The target was an ESX-1 secretion-associated protein from Cellulomonas.

Target sequence: MDLTIALEALTEDAGRWHELSEVLDAASKTAATLTATDVQLSWAAVDSGLLDVYSRAVSTISSRLGEGRVETDLIGTTLIEVRDAYAASDERARATYAGMWTPRE

Starting binder sequence: MSDDDDRYRRLFRRMFDLMVEAQEEYEEAMKKHKEKVEEEEEEDGDGDDDDRKKGKNSHDSFQKNFEILLNAVFNYVDIAEALIE

Computed backbone of the complex, before any changes:
Amino acid sequence: MDLTIALEALTEDAGRWHELSEVLDAASKTAATLTATDVQLSWAAVDSGLLDVYSRAVSTISSRLGEGRVETDLIGTTLIEVRDAYAASDERARATYAGMWTPRE
Amino acid sequence: MSDDDDRYRRLFRRMFDLMVEAQEEYEEAMKKHKEKVEEEEEEDGDGDDDDRKKGKNSHDSFQKNFEILLNAVFNYVDIAEALIE
């Protein structure tokens, strides 16, 4: 595979992971806005345990979506770091080739 | 069998499993709440109408908010499937 094409593929893959990270961030923020302050409370909701279950579900789902945002962002960032490492290694190889390619062993 | 593919699959499975578990627990609690609200409507033929209306309105507000939450999750799932298809 041509190095330029490989570097572009890494950039495109990172972009897809960062796009997914943005979707998770938006979903996490939507979940976070659904705290108990937006629901109408009643004795039945408290006595049935619905408020407790709802609050835990909103908190849990919001937290997990936020964790997903962080992890997908890290995947995308890692792909960029790999891309940069390949580009840097290729520059070192090209500089070596220009000065001492045939004796490189 | 790349490490990136395995990492994403574990992330997706963990998030999906927790969301399914939360939905199941919520639906069970919502059913119990609806039964309590309906019992109060049937038993209080002459009771406090404001409390029964608050119970019905409360039920609807929880249901509406949880549907918003699920829609946000399902939008993520749809986009994730499209991106990693």

All structures were predicted, and the effect of each edit was judged from a computed score for the interface rather than measured.

## Variant 1

The first variant combined Met19Phe + Ser58Val + Phe66Asp. Binder Met19, in helix 1, lay against target Leu65. In helix 2, Ser58 hydrogen-bonded to the backbone of target Gln40, and Phe66 grazed target Tyr54 and Ala57.

The modelled interface deteriorated sharply, and the starting design remained the parent sequence. No reliable binding arrangement emerged. Losing the serine hydroxyl or placing a charge near nonpolar surface could have been responsible, but the three edits could not be separated.

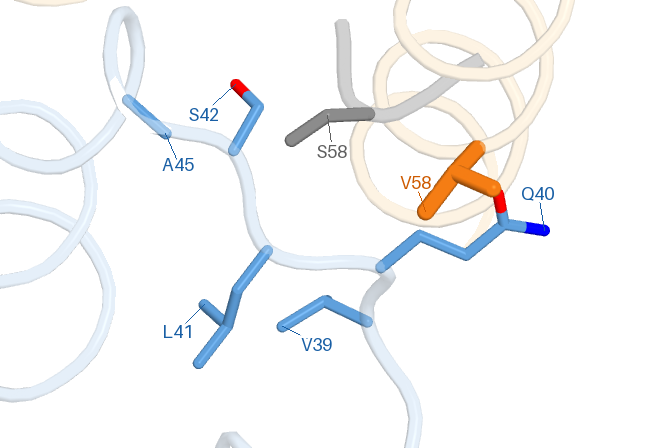
Ser58Val superimposed on the parent pose near target Val39, Gln40 and Ser42, with the old side chain gray, the new one orange and target residues blue. Here and below, any dashes link polar atoms that lie close in one sampled model; the text goes by what most predictions agree on, which may be fewer bonds.

## Variant 2

Gly55Leu added a side chain in binder helix 2, where glycine had made only glancing contact with target Ser42.

The modelled interface improved, and this variant became the parent sequence. Leu55 packed against target Trp43. Nearby, binder Ser61 moved its hydrogen bond from the backbone of target Gln40 to its side chain, Phe62 exchanged target Val39 for Gln40, and Phe66 settled against target Tyr54. Leucine probably helped by covering the aromatic ring, and perhaps by steadying a helix that glycine had left flexible.

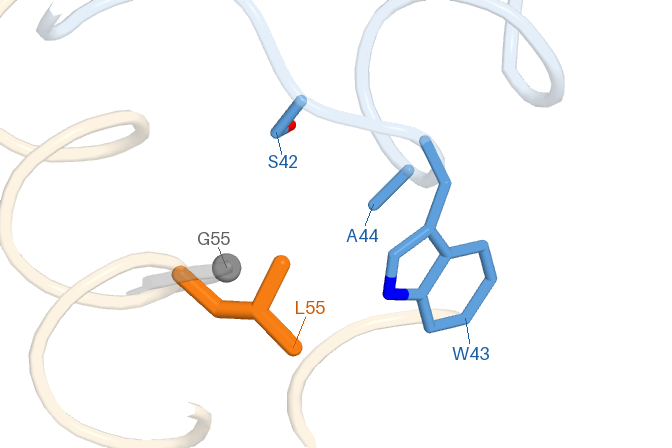
Gly55Leu beside target Ser42, Trp43 and Ala44.

## Variant 3

Leu69Met altered a helix 2 residue nestled among target Ala31, Leu34, Ala57, Val58 and Ile61.

The variant was far inferior by the score and was discarded. The model could not place it confidently on the target. Since methionine is also nonpolar, the pocket seemed to select for shape, preferring compact, branched leucine to a longer and more flexible chain.

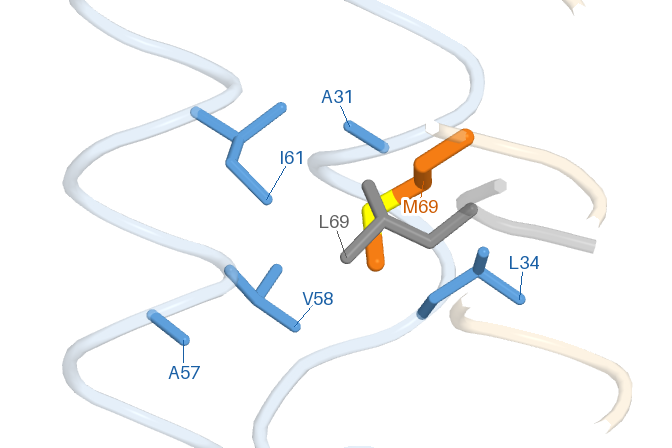
Leu69Met among target Ala31, Leu34, Ala57, Val58 and Ile61.

## Variant 4

Next came His33Tyr + Ser61Thr + Ile84Met. Binder His33, in helix 1, rested on target Ala44, Ala45 and Leu50. Ser61 hydrogen-bonded to target Gln40, and Ile84, at the end of helix 2, touched target Trp17 and Leu20.

A large deterioration of the modelled interface followed, so the parent sequence was kept. Without a dependable structure, no single cause could be identified. Each edit looked conservative, but together they changed side-chain shapes at three contact points.

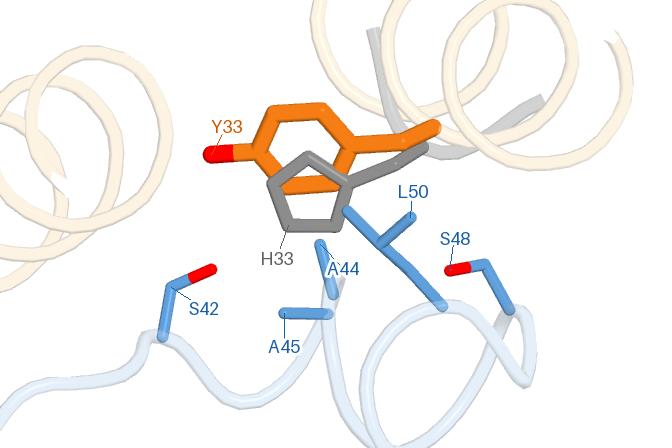
His33Tyr near target Ala44, Ala45 and Leu50.

## Variant 5

Arg7Met + Ala29His + Lys36Pro changed three residues of binder helix 1. Arg7 formed a salt bridge with target Glu71, Ala29 sat against target Leu50 and Val53, and Lys36 lay along target Asp47 and Ser48.

By the score this variant was much inferior, and it was dropped. Its placement on the target was uncertain. Proline could have disrupted the helix, histidine could have crowded a space suited to alanine, and methionine could not form the salt bridge.

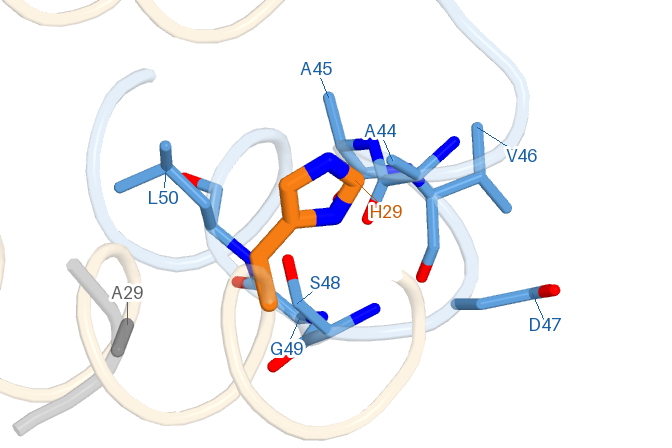
Ala29His superimposed on the parent pose near target Ser48, Gly49 and Leu50.

## Variant 6

Phe62Tyr added a hydroxyl to a helix 2 ring surrounded by target Gln40, Ala45, Leu50, Leu51 and Tyr54.

The modelled interface deteriorated, and phenylalanine was retained. Tyr62 occupied much the same pocket but touched target Val39 instead of Gln40. Binder Ser61 shifted its hydrogen bond back to the Gln40 backbone, and Phe66 lost target Tyr54. The hydroxyl probably suited this largely nonpolar site poorly, and a new bond from binder Ser58 to target Ser42 did not compensate.

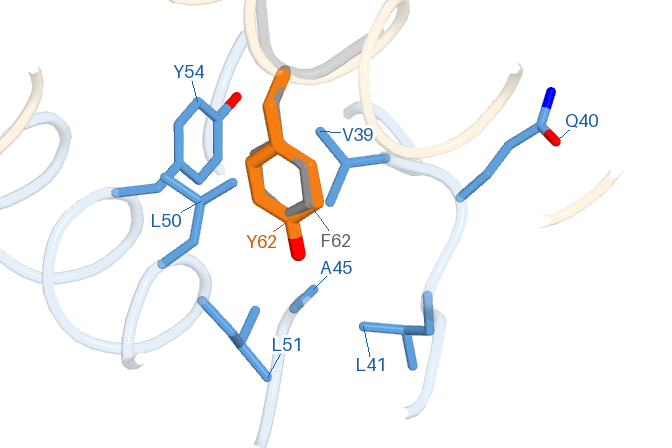
Phe62Tyr among target Val39, Ala45, Leu50, Leu51 and Tyr54.

## Variant 7

Phe62His put a smaller, more polar ring at the same binder position, where phenylalanine contacted target Gln40, Ala45, Leu50, Leu51 and Tyr54.

The result was far inferior by the score, leaving the parent sequence in place. No convincing complex was predicted. Taken with the tyrosine result, this suggested that the pocket preferred a wholly nonpolar ring of phenylalanine's size.

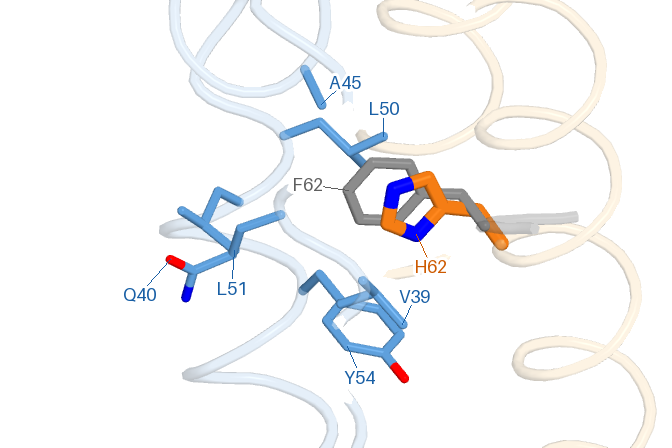
Phe62His among target Ala45, Leu50, Leu51 and Tyr54.

## Variant 8

Asp4Tyr enlarged a residue near the start of binder helix 1 that touched target Ile75.

The modelled interface was essentially unchanged in quality, and the edit was not adopted. Tyr4 reached both target Ile75 and Leu79, while binder Arg7 lost its salt bridge to target Glu71 and Tyr8 lost target Thr72. Gains and losses may have cancelled, or this edge may simply have mattered little.

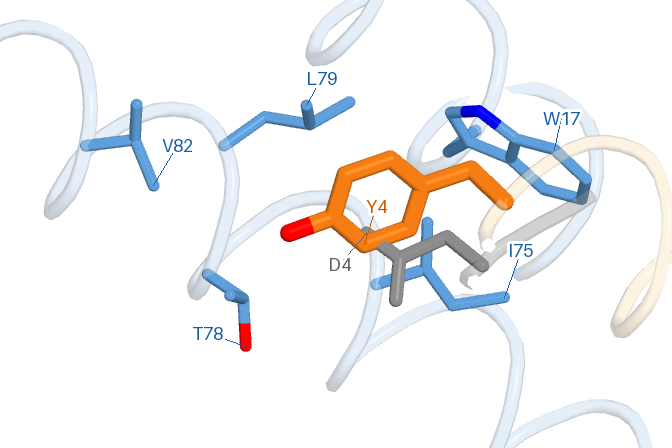
Asp4Tyr near target Ile75 and Leu79.

## Variant 9

In Met1Phe + Glu40Leu + Ser58Lys, the terminal binder residue Met1 had touched target Leu79, Glu40 in helix 1 had rested on target Trp43, and Ser58 had bonded to the target Gln40 backbone.

The modelled interface deteriorated greatly, and none of the edits was kept. The prediction gave no trustworthy arrangement. A long, charged lysine seemed a poor substitute for a serine close to the target backbone, although the other edits could also have contributed.

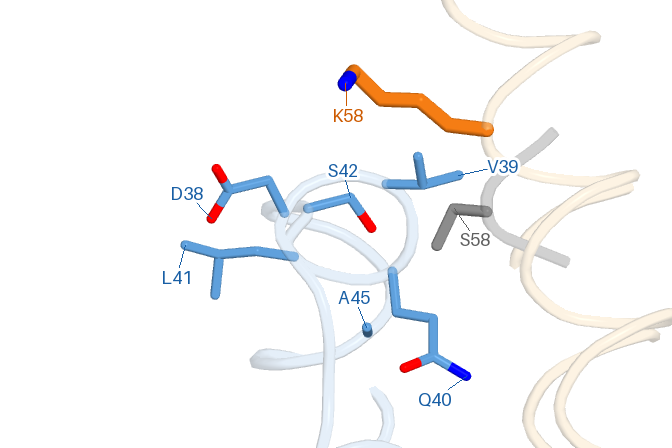
Ser58Lys superimposed on the parent pose near target Val39, Gln40 and Ser42.

## Variant 10

Asp5Gln lengthened and neutralized a side chain in binder helix 1 that only brushed target Trp17.

The score showed no real difference, so the parent sequence stood. Gln5 packed against the tryptophan, but this peripheral contact apparently added little.

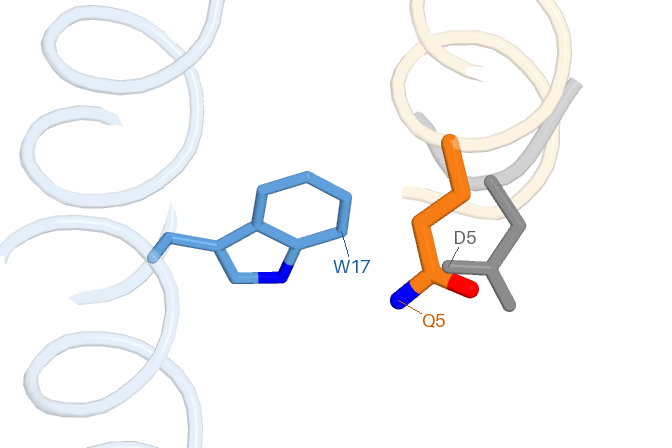
Asp5Gln beside target Trp17.

## Variant 11

His33Phe + Lys36Val + Ser58Ile made three binder positions nonpolar. His33 had contacted target Ala44, Ala45 and Leu50, Lys36 had contacted target Asp47 and Ser48, and Ser58 had bonded to the target Gln40 backbone.

This combination proved much inferior by the score and was set aside. Its position on the target could not be established. It was the third replacement of Ser58 to accompany a large loss, which suggested a role for the small hydroxyl side chain, though other edits were always present.

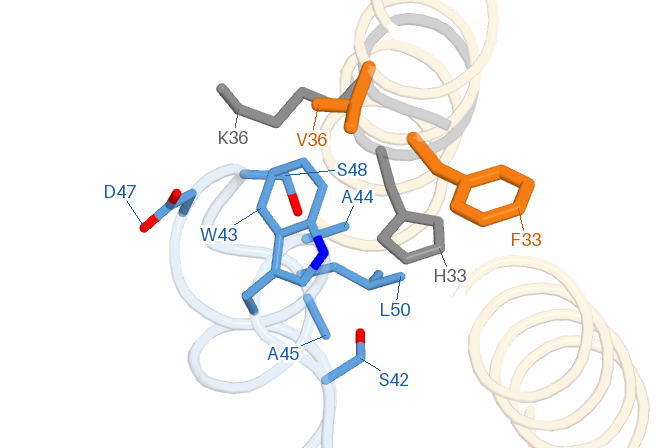
Lys36Val and His33Phe superimposed on the parent pose near target Ala44, Asp47, Ser48 and Leu50.

## Variant 12

Asp4Ser shortened the binder side chain lying against target Ile75 and removed its charge.

The modelled interface held level, and aspartate stayed. Ser4 kept the same contact. With aspartate, tyrosine and serine performing alike, this position appeared tolerant of both size and charge.

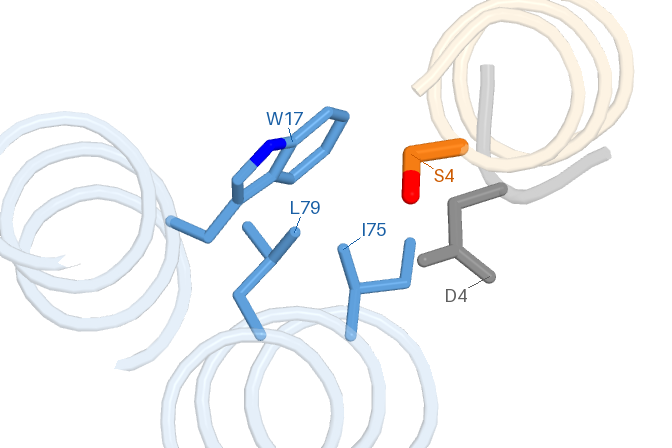
Asp4Ser near target Ile75.

## Variant 13

Lys32Gln removed a positive charge from binder helix 1, at a position skimming target Ser48.

The variant was about equal by the score and was not carried forward. Gln32 made similarly faint contact, so the charge probably contributed little.

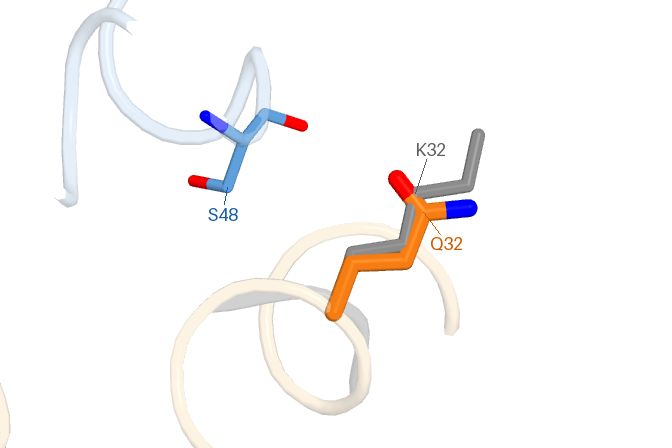
Lys32Gln beside target Ser48.

## Variant 14

Leu11His + His33Phe + Ser61Ile involved both binder helices. Leu11 lay against target Gly68, His33 covered target Ala44, Ala45 and Leu50, and Ser61 hydrogen-bonded to target Gln40.

The modelled interface improved, making this the new parent sequence. His11 kept the Gly68 contact and added a hydrogen bond to the backbone of target Arg64. Phe33 covered the same nonpolar patch as histidine, while Ile61 packed against Gln40 without hydrogen bonds. Binder Ser58 switched its bond to the backbone of target Val39.

The new bond at position 11 and the more hydrophobic side chains at 33 and 61 were all plausible contributors, but none was tested alone. The presence of His33Phe here suggested that it had not by itself caused the loss in variant 11.

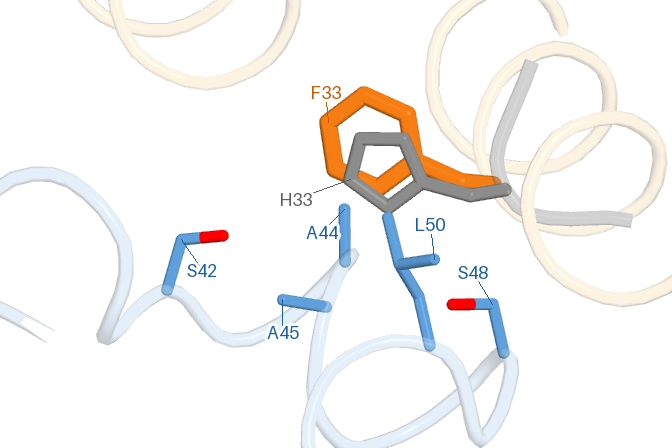
His33Phe near target Ala44, Ala45 and Leu50.

## Variant 15

Arg7Lys + Glu40Leu + Tyr76Met followed. In the current parent sequence, Arg7 only grazed target Glu71 and Glu40 had no consistent target contact, while Tyr76, in helix 2, packed against target Leu20 and Leu24.

The variant was markedly inferior by the score and was rejected. The binder shifted on the target: Lys7 formed a salt bridge with target Glu81, Leu40 met target Ala44, Ser48 and Leu50, and Met76 retained only Leu24. Binder Tyr8 lost target Trp17 and Leu20, and Asp4 approached the like charge of Glu81. Removing the ring at 76 may have loosened an anchor, or Leu40 may have favored the displaced arrangement.

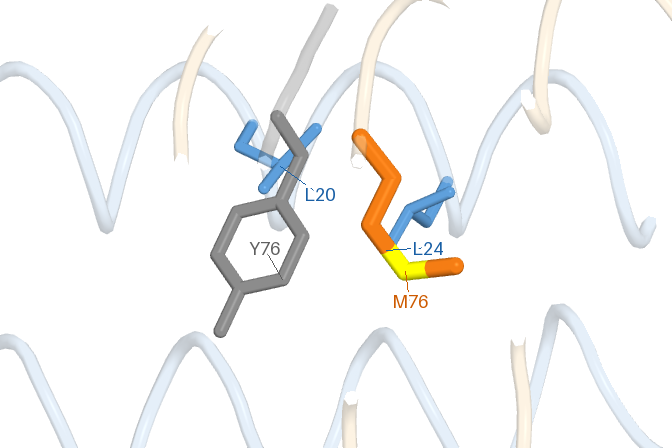
Tyr76Met beside target Leu20 and Leu24, with the parent binder superimposed on the variant's pose.

## Variant 16

Phe33Glu + Phe62His + Ala80Gly replaced three nonpolar binder residues. Phe33 covered target Ala44, Ala45 and Leu50, Phe62 filled the adjoining pocket extending to target Leu51 and Tyr54, and Ala80 touched target Leu20.

The modelled interface deteriorated severely, and the parent sequence was retained. No credible complex was obtained. Phe62His alone had already produced such a loss, so the costs of a charge at 33 and a flexible glycine at 80 remained unknown.

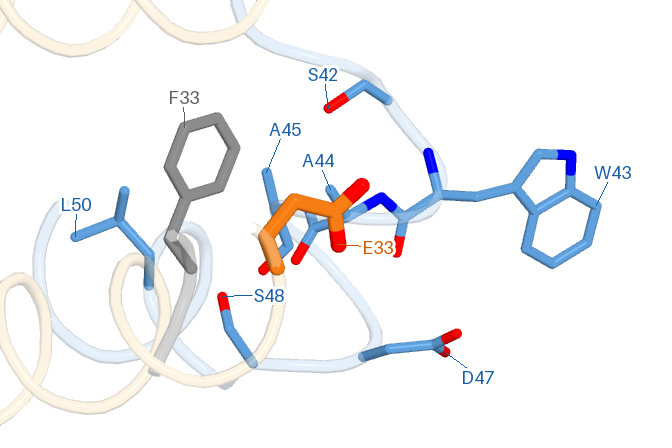
Phe33Glu superimposed on the parent pose near target Ala44, Ala45 and Leu50.

## The resulting design

The best design was variant 14, carrying Leu11His + His33Phe + Gly55Leu + Ser61Ile. It was far superior to the starting design by the score, and its interface was predicted with confidence.

Final sequence: MSDDDDRYRRHFRRMFDLMVEAQEEYEEAMKKFKEKVEEEEEEDGDGDDDDRKKLKNSHDIFQKNFEILLNAVFNYVDIAEALIE

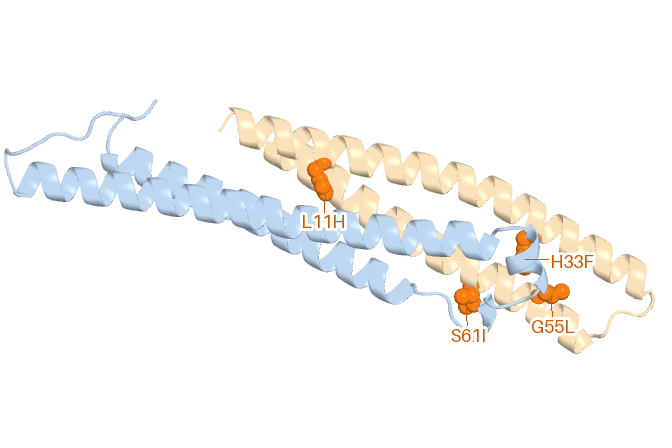
The final complex, with the target pale blue, the binder pale orange and side chains differing from the start as orange spheres.

The predictions favored two binder helices presenting well-fitted nonpolar side chains. The clearest preferences were phenylalanine at binder position 62, against target Ala45, Leu50, Leu51 and Tyr54, and leucine at 69, among target Ala31, Leu34, Ala57, Val58 and Ile61. Leucine was preferred to glycine at 55, although its contact with target Trp43 was no longer evident in the final model. Binder His11, Phe33 and Ile61 were supported as a group.

Less direct evidence favored a small hydrogen-bonding residue at binder position 58, beside the target backbone at Val39 and Gln40, and an aromatic ring at 76, over target Leu20 and Leu24. Binder Glu25 paired with target Arg56 and Asn65 bonded to target Tyr54, but neither was varied. Changes at binder positions 4, 5 and 32 made little difference. The edits to avoid, by these predictions, were polar rings at 62, methionine at 69 and, more tentatively, bulkier replacements for Ser58.